Q: The target is a DUF4258 domain-containing protein from the Microgenomates group.

Target sequence: MASHQRTYKNIVFTKHAAERMALRSIADHSVWETITYPESVKSEQKQSKRYIKTINGRRHFVVASYLPAEKKYLVVSTWIRGEDDRVPLAWTLITLPFKLLWKIALFIIKRISKL

Starting nanobody, numbered sequentially along the chain: QVQLQESGGGLVQAGGSLRLSCAASGNSDNIVYNGWYRQAPGKERELVASIIDDEYINYADSVKGRFTISRDNAKNTVYLQMNSLKPEDTAVYYCAALALGYDGPGSYYGVDAYYWGQGTQVTVSS

Backbone model:
């Protein structure tokens, strides 16, 4: 699936969810299977649910909201229990400005301390 | 918490145009779904248009070709451009949003919230 393809069957993926699926090697079919044939479903806040299924030894978690008028599931988050992110793109984009600011601060402190 | 405020409703003659705005405030940076719904007196609330991450757009059949949903991310505002208005479009229009939930510096997206505005009246006269 191309990184810009945002639908699969009756599912729409947020940009965040699609990016994490690529980083975590999560297939769109596996998300659909987890929502359609879950082993466990837990209520989340408001209109979201957490769908849980183990597929090929990987425990899939999917947070989705059903959109009745669109007749689609909006997948907002997905992950595998016990698997590390390689370096999630969203985390990199959020943390990069702070990492740069920290490096600049250390550079400045280092120059001042040479006095 | 997200607060949604609609504006741009009013009275317009059939064939006219209106543009509705829905401004989001509060912790609104993670809105991923915006929808416009309407409710005429004695009828159920129905979807008019929705947009997901500025890419996936859905319209009710009754408004296709006449209404356009769009989003301005810099202003955290979603618009509904309503053209060729008909008396049947008379309703209270509500905006809705679904926000990604994440809590503090953990950056993990998990719990979502669904928010509604208070509505704006659109009246289309013959």
């Amino acid at each position: 699936m191309a990184s810009h393809q945002r639908t699969y069957k009756n599912i729409v993926f947020t940009k965040h969810a699609a990016e994490r699926m690529a980083l975590r090697s999560i297939a769109d079919h596996s998300v659909w299977e987890t929502i359609t044939y879950p082993e466990s479903v837990k209520s989340e806040q408001k209109q979201s649910k957490r769908y849980i299924k183990t597929i090929n030894g990987r425990r899939h978690f999917v947070v989705a909201s059903y959109l009745p008028a669109e007749k689609k599931y909006l997948v907002v988050s997905t992950w595998i229990r016990g698997e590390d992110d390689r370096v999630p793109l969203a985390w990199t984009l959020i943390t990069l400005p702070f990492k740069l600011l920290w490096k600049i601060a250390l550079f400045i402190i280092k120059r001042i301390s040479k006095l | 918490q997200v607060q949604l405020q609609e504006s741009g409703g009013g009275l317009v003659q059939a064939g006219g145009s209106l543009r509705l705005s829905c401004a989001a405030s509060g912790n609104s940076d993670n809105i991923v779904y915006n929808g416009w719904y309407r409710q005429a007196p004695g009828k159920e609330r129905e979807l008019v248009a929705s947009i997901i991450d500025d890419e996936y757009i859905n319209y009710a059949d009754s408004v296709k070709g006449r209404f356009t949903i769009s989003r301005d991310n810099a202003k955290n505002t979603v618009y509904l451009q309503m053209n060729s208005l008909k008396p049947e479009d008379t309703a209270v229009y509500y905006c809705a949003a679904l926000a990604l939930g994440y809590d503090g510096p953990g950056s993990y997206y998990g719990v979502d919230a669904y928010y509604w505005g208070q509505g704006t009246q659109v009246t289309v006269s013959s």

A: All the structures and outcomes here come from model predictions, and none from experiment.

Q: Step 1 is D53R, in the binder's CDR2. What happens?

A: It is predicted to be strongly deleterious. Binder Asp53 forms a salt bridge with target Arg6 and a hydrogen bond to the backbone of target Lys15. With arginine there, the binder cannot be placed reliably, so there are no new contacts to read. Repulsion between the two arginines is a plausible cause.

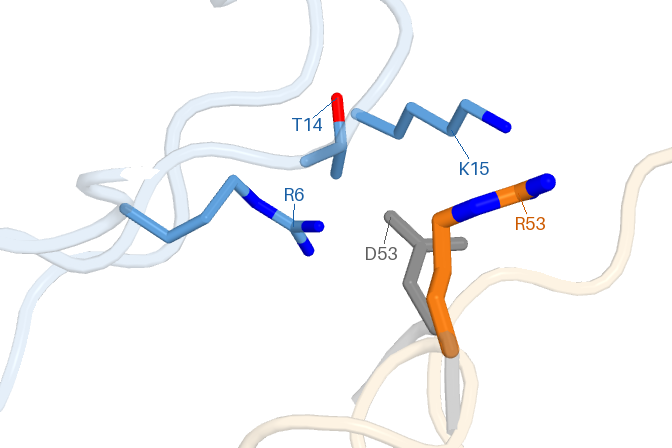
D53R laid onto the earlier design's pose, with the old side chain gray, the new one orange, and target Arg6, Thr14 and Lys15 blue. Only one of the repeated predictions is pictured each time, with dashes for its possible hydrogen bonds; the text follows the consensus of the predictions, so the two can differ.

Q: What about S50D, also in CDR2?

A: The prediction is deleterious, so the starting design remains the running best. Binder Ser50 hydrogen-bonds to target Glu70. Aspartate instead puts a negative charge beside that glutamate, and binder Tyr33 loses its own hydrogen bond to it. The two acids probably repel each other.

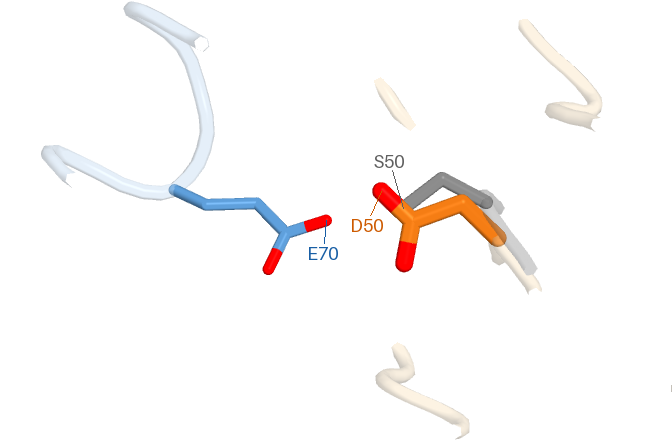
S50D beside target Glu70.

Q: Step 3 is D53E+Y114K. How does it fare?

A: The pair is predicted to be beneficial and becomes the running best. Binder Glu53 keeps the salt bridge to target Arg6 and the bond to the Lys15 backbone, and its longer side chain also rests against target Thr14 and Lys15. In CDR3, binder residue 114 only grazes target Gln47, as either tyrosine or lysine.

Elsewhere, binder Glu55 gains packing with target Arg6 and binder Val111 with target Gln47, while binder Tyr56 leaves target Thr7. Glutamate's extra reach may explain the gain, but neither change is tried alone.

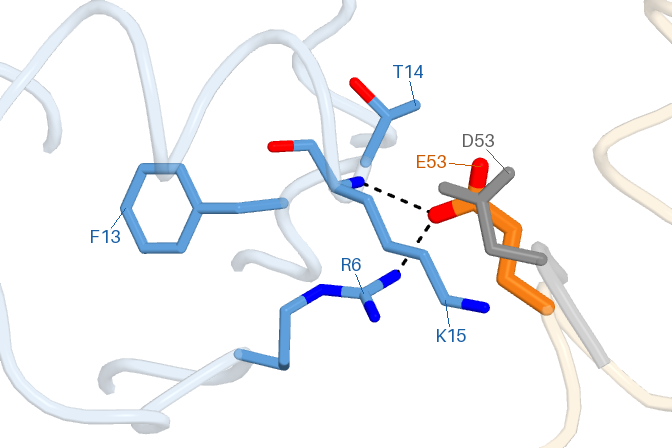
D53E with target Arg6, Phe13, Thr14 and Lys15.

Q: And S107D+D112Y, both in CDR3?

A: Together they are predicted to be neutral, and are not kept. Binder Ser107 only brushes target Arg24 and Ser77, whereas Asp107 forms salt bridges with target Arg20 and Arg24 and a backbone hydrogen bond to Ser77. Binder residue 112 trades target Lys46 for Gln45. Exposed salt bridges often barely repay the cost of shedding water, though the two changes might also offset each other.

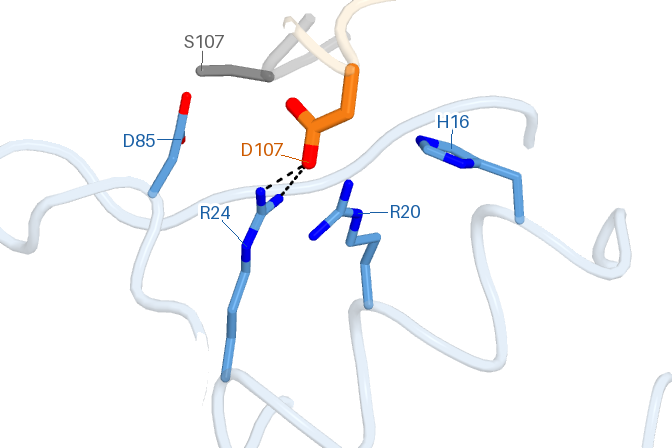
S107D among target His16, Arg20, Arg24 and Asp85.

Q: What does V111I do in step 5?

A: It comes out neutral, and valine stays. Both residues lie against target Gln47 and hydrogen-bond through their backbone to target Ser48. The larger isoleucine also reaches target Ser65 and Val76, and binder Tyr56 regains target Thr7. However, binder Glu55, Tyr108 and Tyr109 lose their packing against target Arg6, Trp79 and His16, respectively, which may cancel the gains.

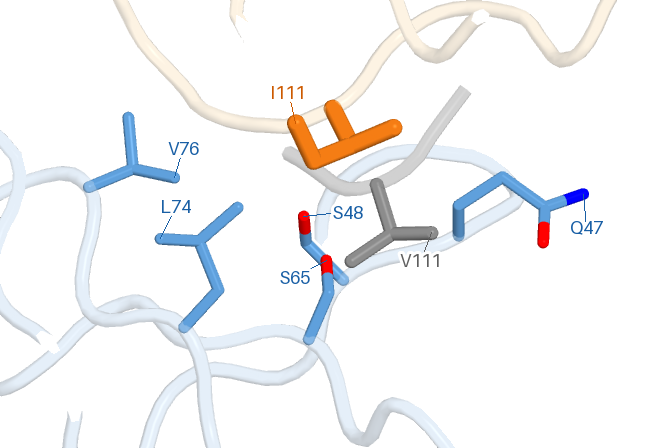
V111I with target Gln47, Ser48, Ser65, Leu74 and Val76.

Q: How does S50K turn out?

A: This step is predicted to be strongly deleterious. Where serine donates a hydrogen bond to target Glu70, lysine yields no trustworthy binding arrangement, despite its complementary charge. Since both an acid and a base do worse here, the site probably suits a small, uncharged polar side chain.

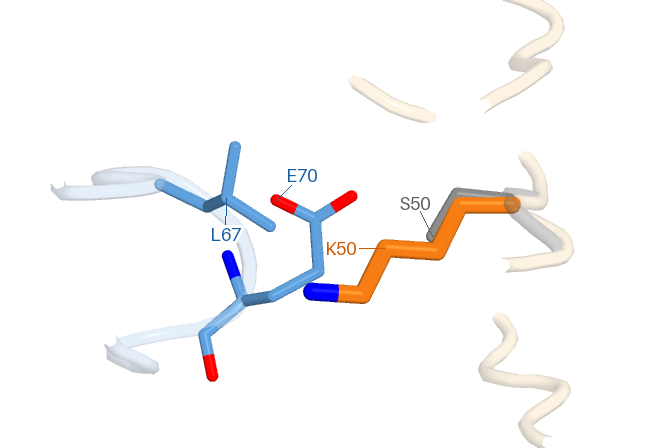
S50K laid onto the earlier design's pose, near target Leu67 and Glu70.

Q: Step 7 is G110T, in CDR3. What is the result?

A: The change is predicted to be beneficial, and joins D53E+Y114K in the running best. Binder Gly110 makes only glancing contact with target Ser48, Val63 and Val76, while threonine settles against target Glu44 and Gln45. Binder Tyr108 now packs against and hydrogen-bonds to target Glu44, and the backbone of binder Tyr109 bonds to target Ser77, although binder Glu55 loses its packing with target Arg6. Threonine is branched and less flexible than glycine, so it may hold the loop in a shape that helps its neighbors.

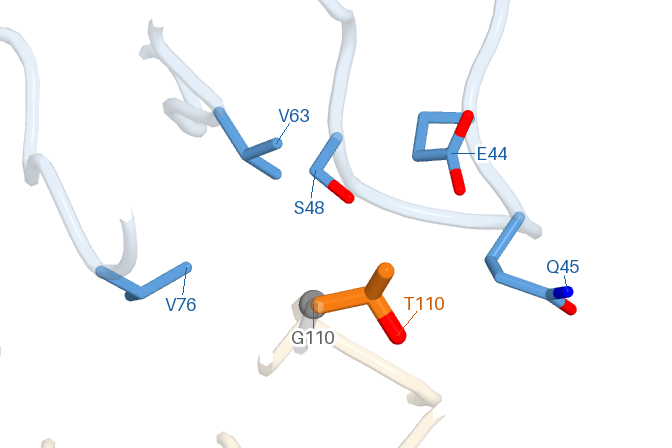
G110T with target Glu44, Gln45, Ser48, Val63 and Val76.

Q: What comes of L100D+S107D?

A: A strongly deleterious prediction. Binder residue 100 still sits against target Val76, but now presents a charge to that hydrophobic side chain. Binder residue 107 exchanges a backbone hydrogen bond to target Arg20 for a salt bridge, while coming close to the like charge of target Asp85. Binder Val32 gains contact with target Thr14, but binder Tyr108 and Thr110 lose their packing with target Glu44, and binder Val111 loses its bond to target Ser48.

S107D belongs to a neutral pair in step 4, which casts suspicion on L100D. The running best differs there, however, so the cause is unsettled.

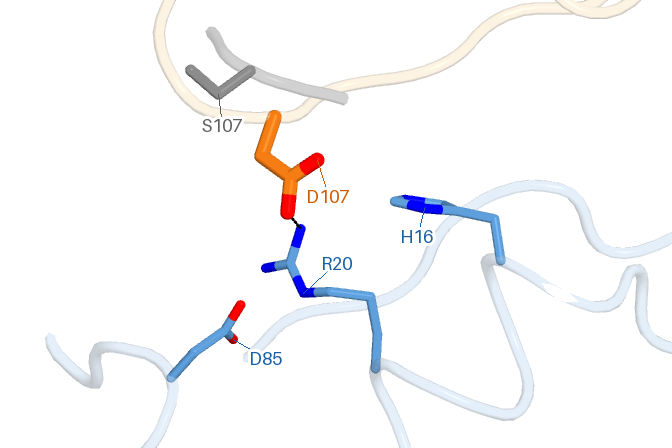
S107D with target His16, Arg20 and Asp85.

Q: Step 9 repeats V111I, now with binder Thr110 present. What follows?

A: Again the prediction is neutral. Binder Val111 already contacts target Gln47, Ser48, Ser65 and Val76. Isoleucine covers the same residues and keeps the bond to Ser48, but lacks valine's backbone-to-backbone hydrogen bond with Gln47. The extra carbon seems to have little to add.

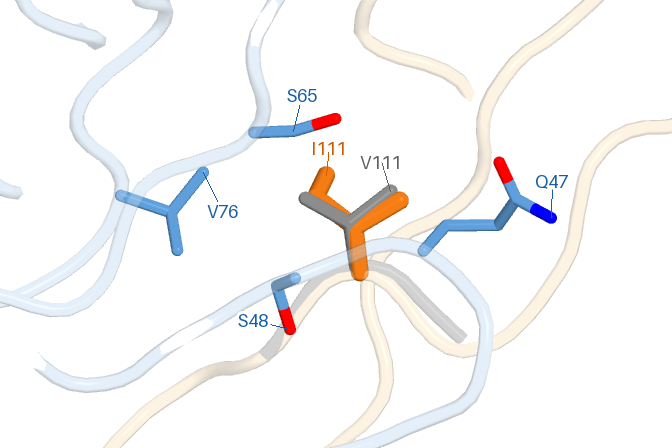
V111I against target Gln47, Ser48, Ser65 and Val76.

Q: And V111I+A113S?

A: This pair is also predicted to be neutral. Binder Ile111 keeps its packing with target Gln47 and Val76 and its bond to Ser48, though not valine's other contacts. Binder residue 113 merely skims target Gln47 either way, so the new hydroxyl has no evident partner.

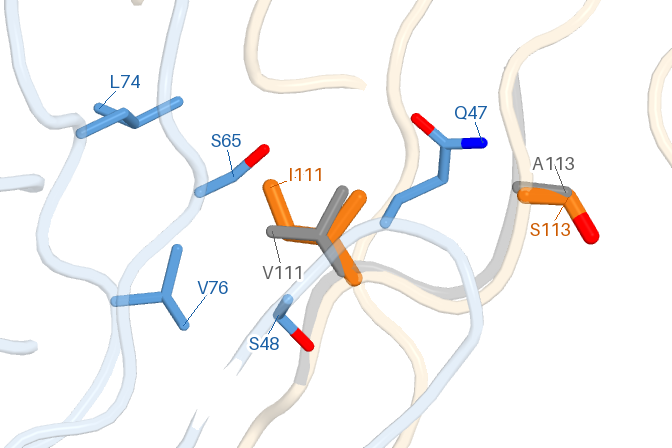
V111I+A113S with target Gln47, Ser48, Ser65, Leu74 and Val76.

Q: Back in CDR2, what does I52V do?

A: Its predicted effect is neutral, so isoleucine stays. Both side chains rest on target Val12, which suggests that this hydrophobic contact tolerates a slightly smaller residue.

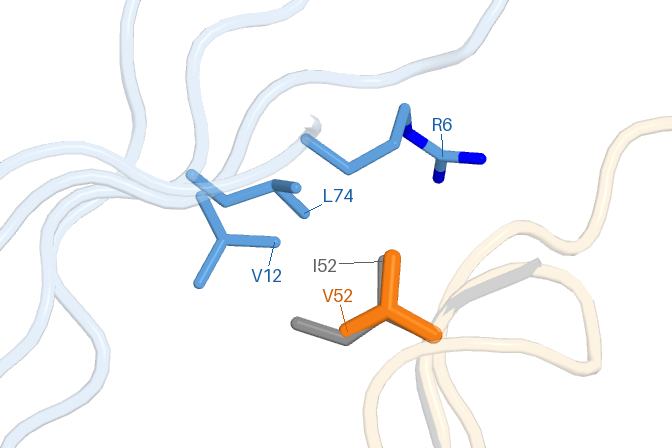
I52V with target Arg6, Val12 and Leu74, the old binder laid onto the new pose.

Q: Step 12 is G101Q, in CDR3. How does it compare?

A: It is predicted to be neutral. Binder Gly101 has no consistent contact with the target, and glutamine only just reaches target Gln45, apparently too lightly to matter.

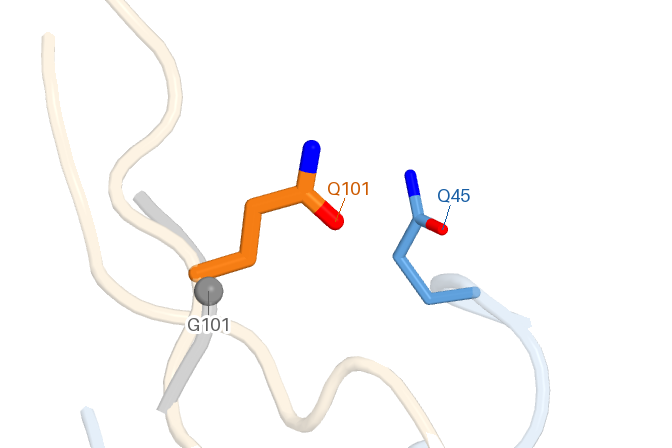
G101Q near target Gln45.

Q: What about E55S?

A: Neutral is the prediction here too. In the running best, binder Glu55 no longer holds a stable contact with the target. Serine hydrogen-bonds to target Arg6, and binder Ile52 picks up target Leu74, but these additions bring no clear advantage and the change is dropped.

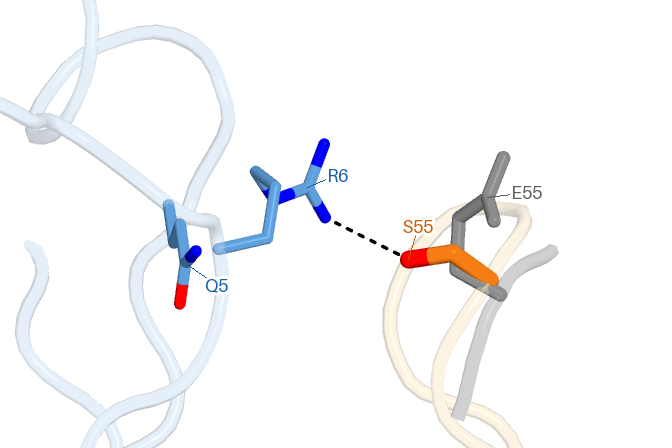
E55S with target Gln5 and Arg6.

Q: How does E53K+T110R fare?

A: The combination is predicted to be strongly deleterious. Binder Lys53 gives up glutamate's packing with target Thr14 and Lys15, along with the backbone hydrogen bond. Binder Arg110 only grazes target Glu44, Gln45 and nearby residues, where threonine sits firmly against those two. Binder Val111 loses packing with target Ser48, while binder Ile52 gains target Leu74. The result echoes D53R, suggesting that positive charge suits position 53 poorly, but either change could contribute.

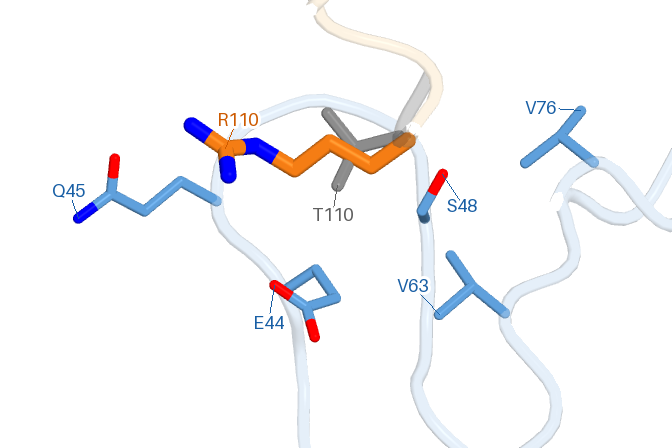
T110R with target Glu44, Gln45, Ser48, Val63 and Val76.

Q: Step 15 is S107G. What is the effect?

A: It is predicted to be neutral. The backbone of binder Ser107 hydrogen-bonds to target Arg20, whereas glycine makes no lasting contact. That bond appears to be dispensable.

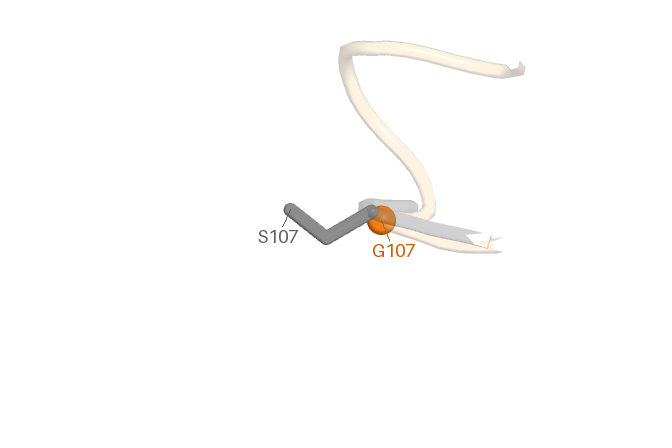
S107G, with no target residue close enough to be drawn.

Q: And L98F+Y109P, in CDR3?

A: These changes are predicted to be deleterious. Binder Phe98 packs against target Leu67, which leucine hardly reaches. Binder Pro109 keeps tyrosine's contact with target His16 and backbone bond to target Ser77, and adds packing with Ser77. Yet binder Val111 loses its packing with target Ser48 and Val76. Proline's rigidity or phenylalanine's bulk may shift the loop, and the pair cannot tell us which.

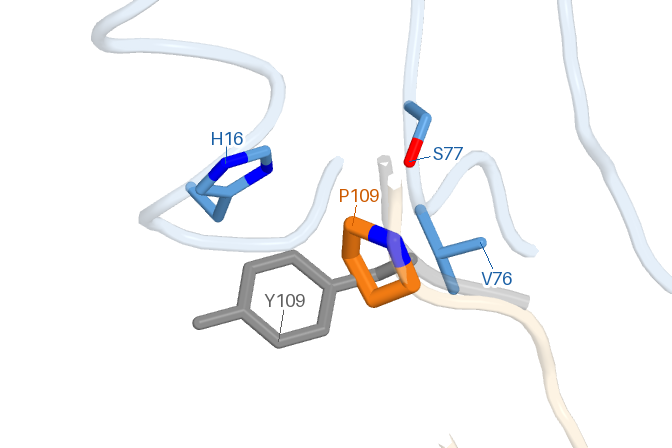
Y109P with target His16, Val76 and Ser77.

Q: What happens with I52V+V111I?

A: The two are predicted to be neutral together, as they are separately. Binder Val52 still meets target Val12. Binder Ile111 keeps valine's packing partners and the bond to target Ser48, without the backbone-to-backbone bond to target Gln47. The running best is unchanged.

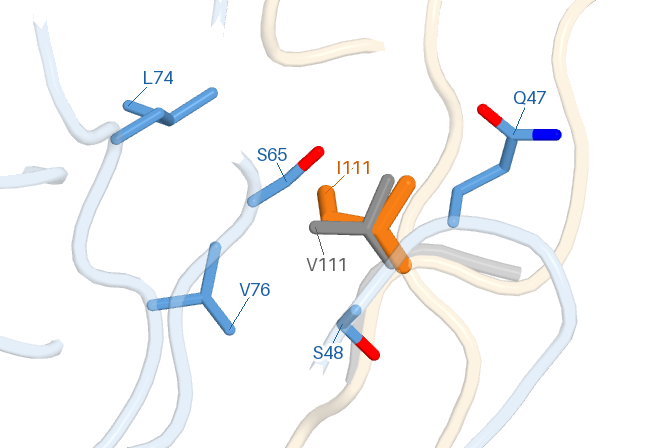
V111I beside target Gln47, Ser48, Ser65, Leu74 and Val76.

Q: Which design is best overall?

A: The one carrying D53E+G110T+Y114K. It is predicted to be far better than the start, with a confidently modelled interface.

Final sequence: QVQLQESGGGLVQAGGSLRLSCAASGNSDNIVYNGWYRQAPGKERELVASIIEDEYINYADSVKGRFTISRDNAKNTVYLQMNSLKPEDTAVYYCAALALGYDGPGSYYTVDAKYWGQGTQVTVSS

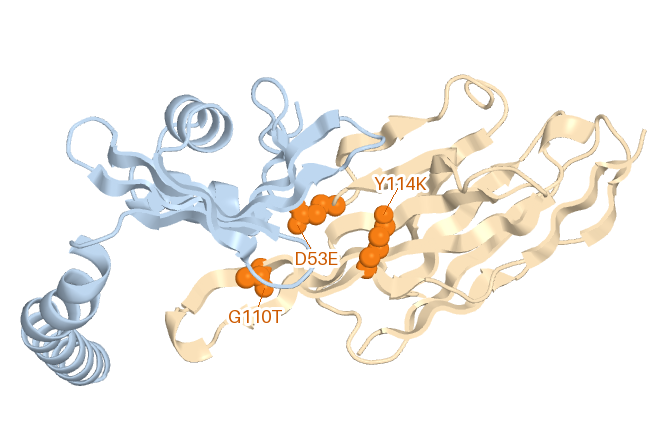
The whole final complex, with the target pale blue, the binder pale orange, and the side chains changed by D53E+G110T+Y114K as orange spheres.

Q: So what does this target want from a binder?

A: In CDR2, the predictions favor an acidic residue at position 53, with glutamate reaching target Thr14 and Lys15, and a branched hydrophobic residue at 52 against target Val12. They favor a small, uncharged Ser50, which joins binder Tyr33 in hydrogen-bonding to target Glu70.

In CDR3, they favor threonine over glycine at 110, against target Glu44 and Gln45, and accept valine or isoleucine at 111. The best design also sets binder Leu100 on target Val76, binder Tyr108 against target Glu44, Arg50, Val63 and Trp79, binder Tyr109 on target His16, and binder Lys114 on target Gln47, though no step isolates their contributions.

The predictions disfavor either charge at binder position 50 and positive charge at 53. Binder Asp100, Arg110, Phe98 and Pro109 deserve caution, although each appears only within a deleterious pair. Added contacts alone are a poor guide, especially when neighboring residues lose theirs.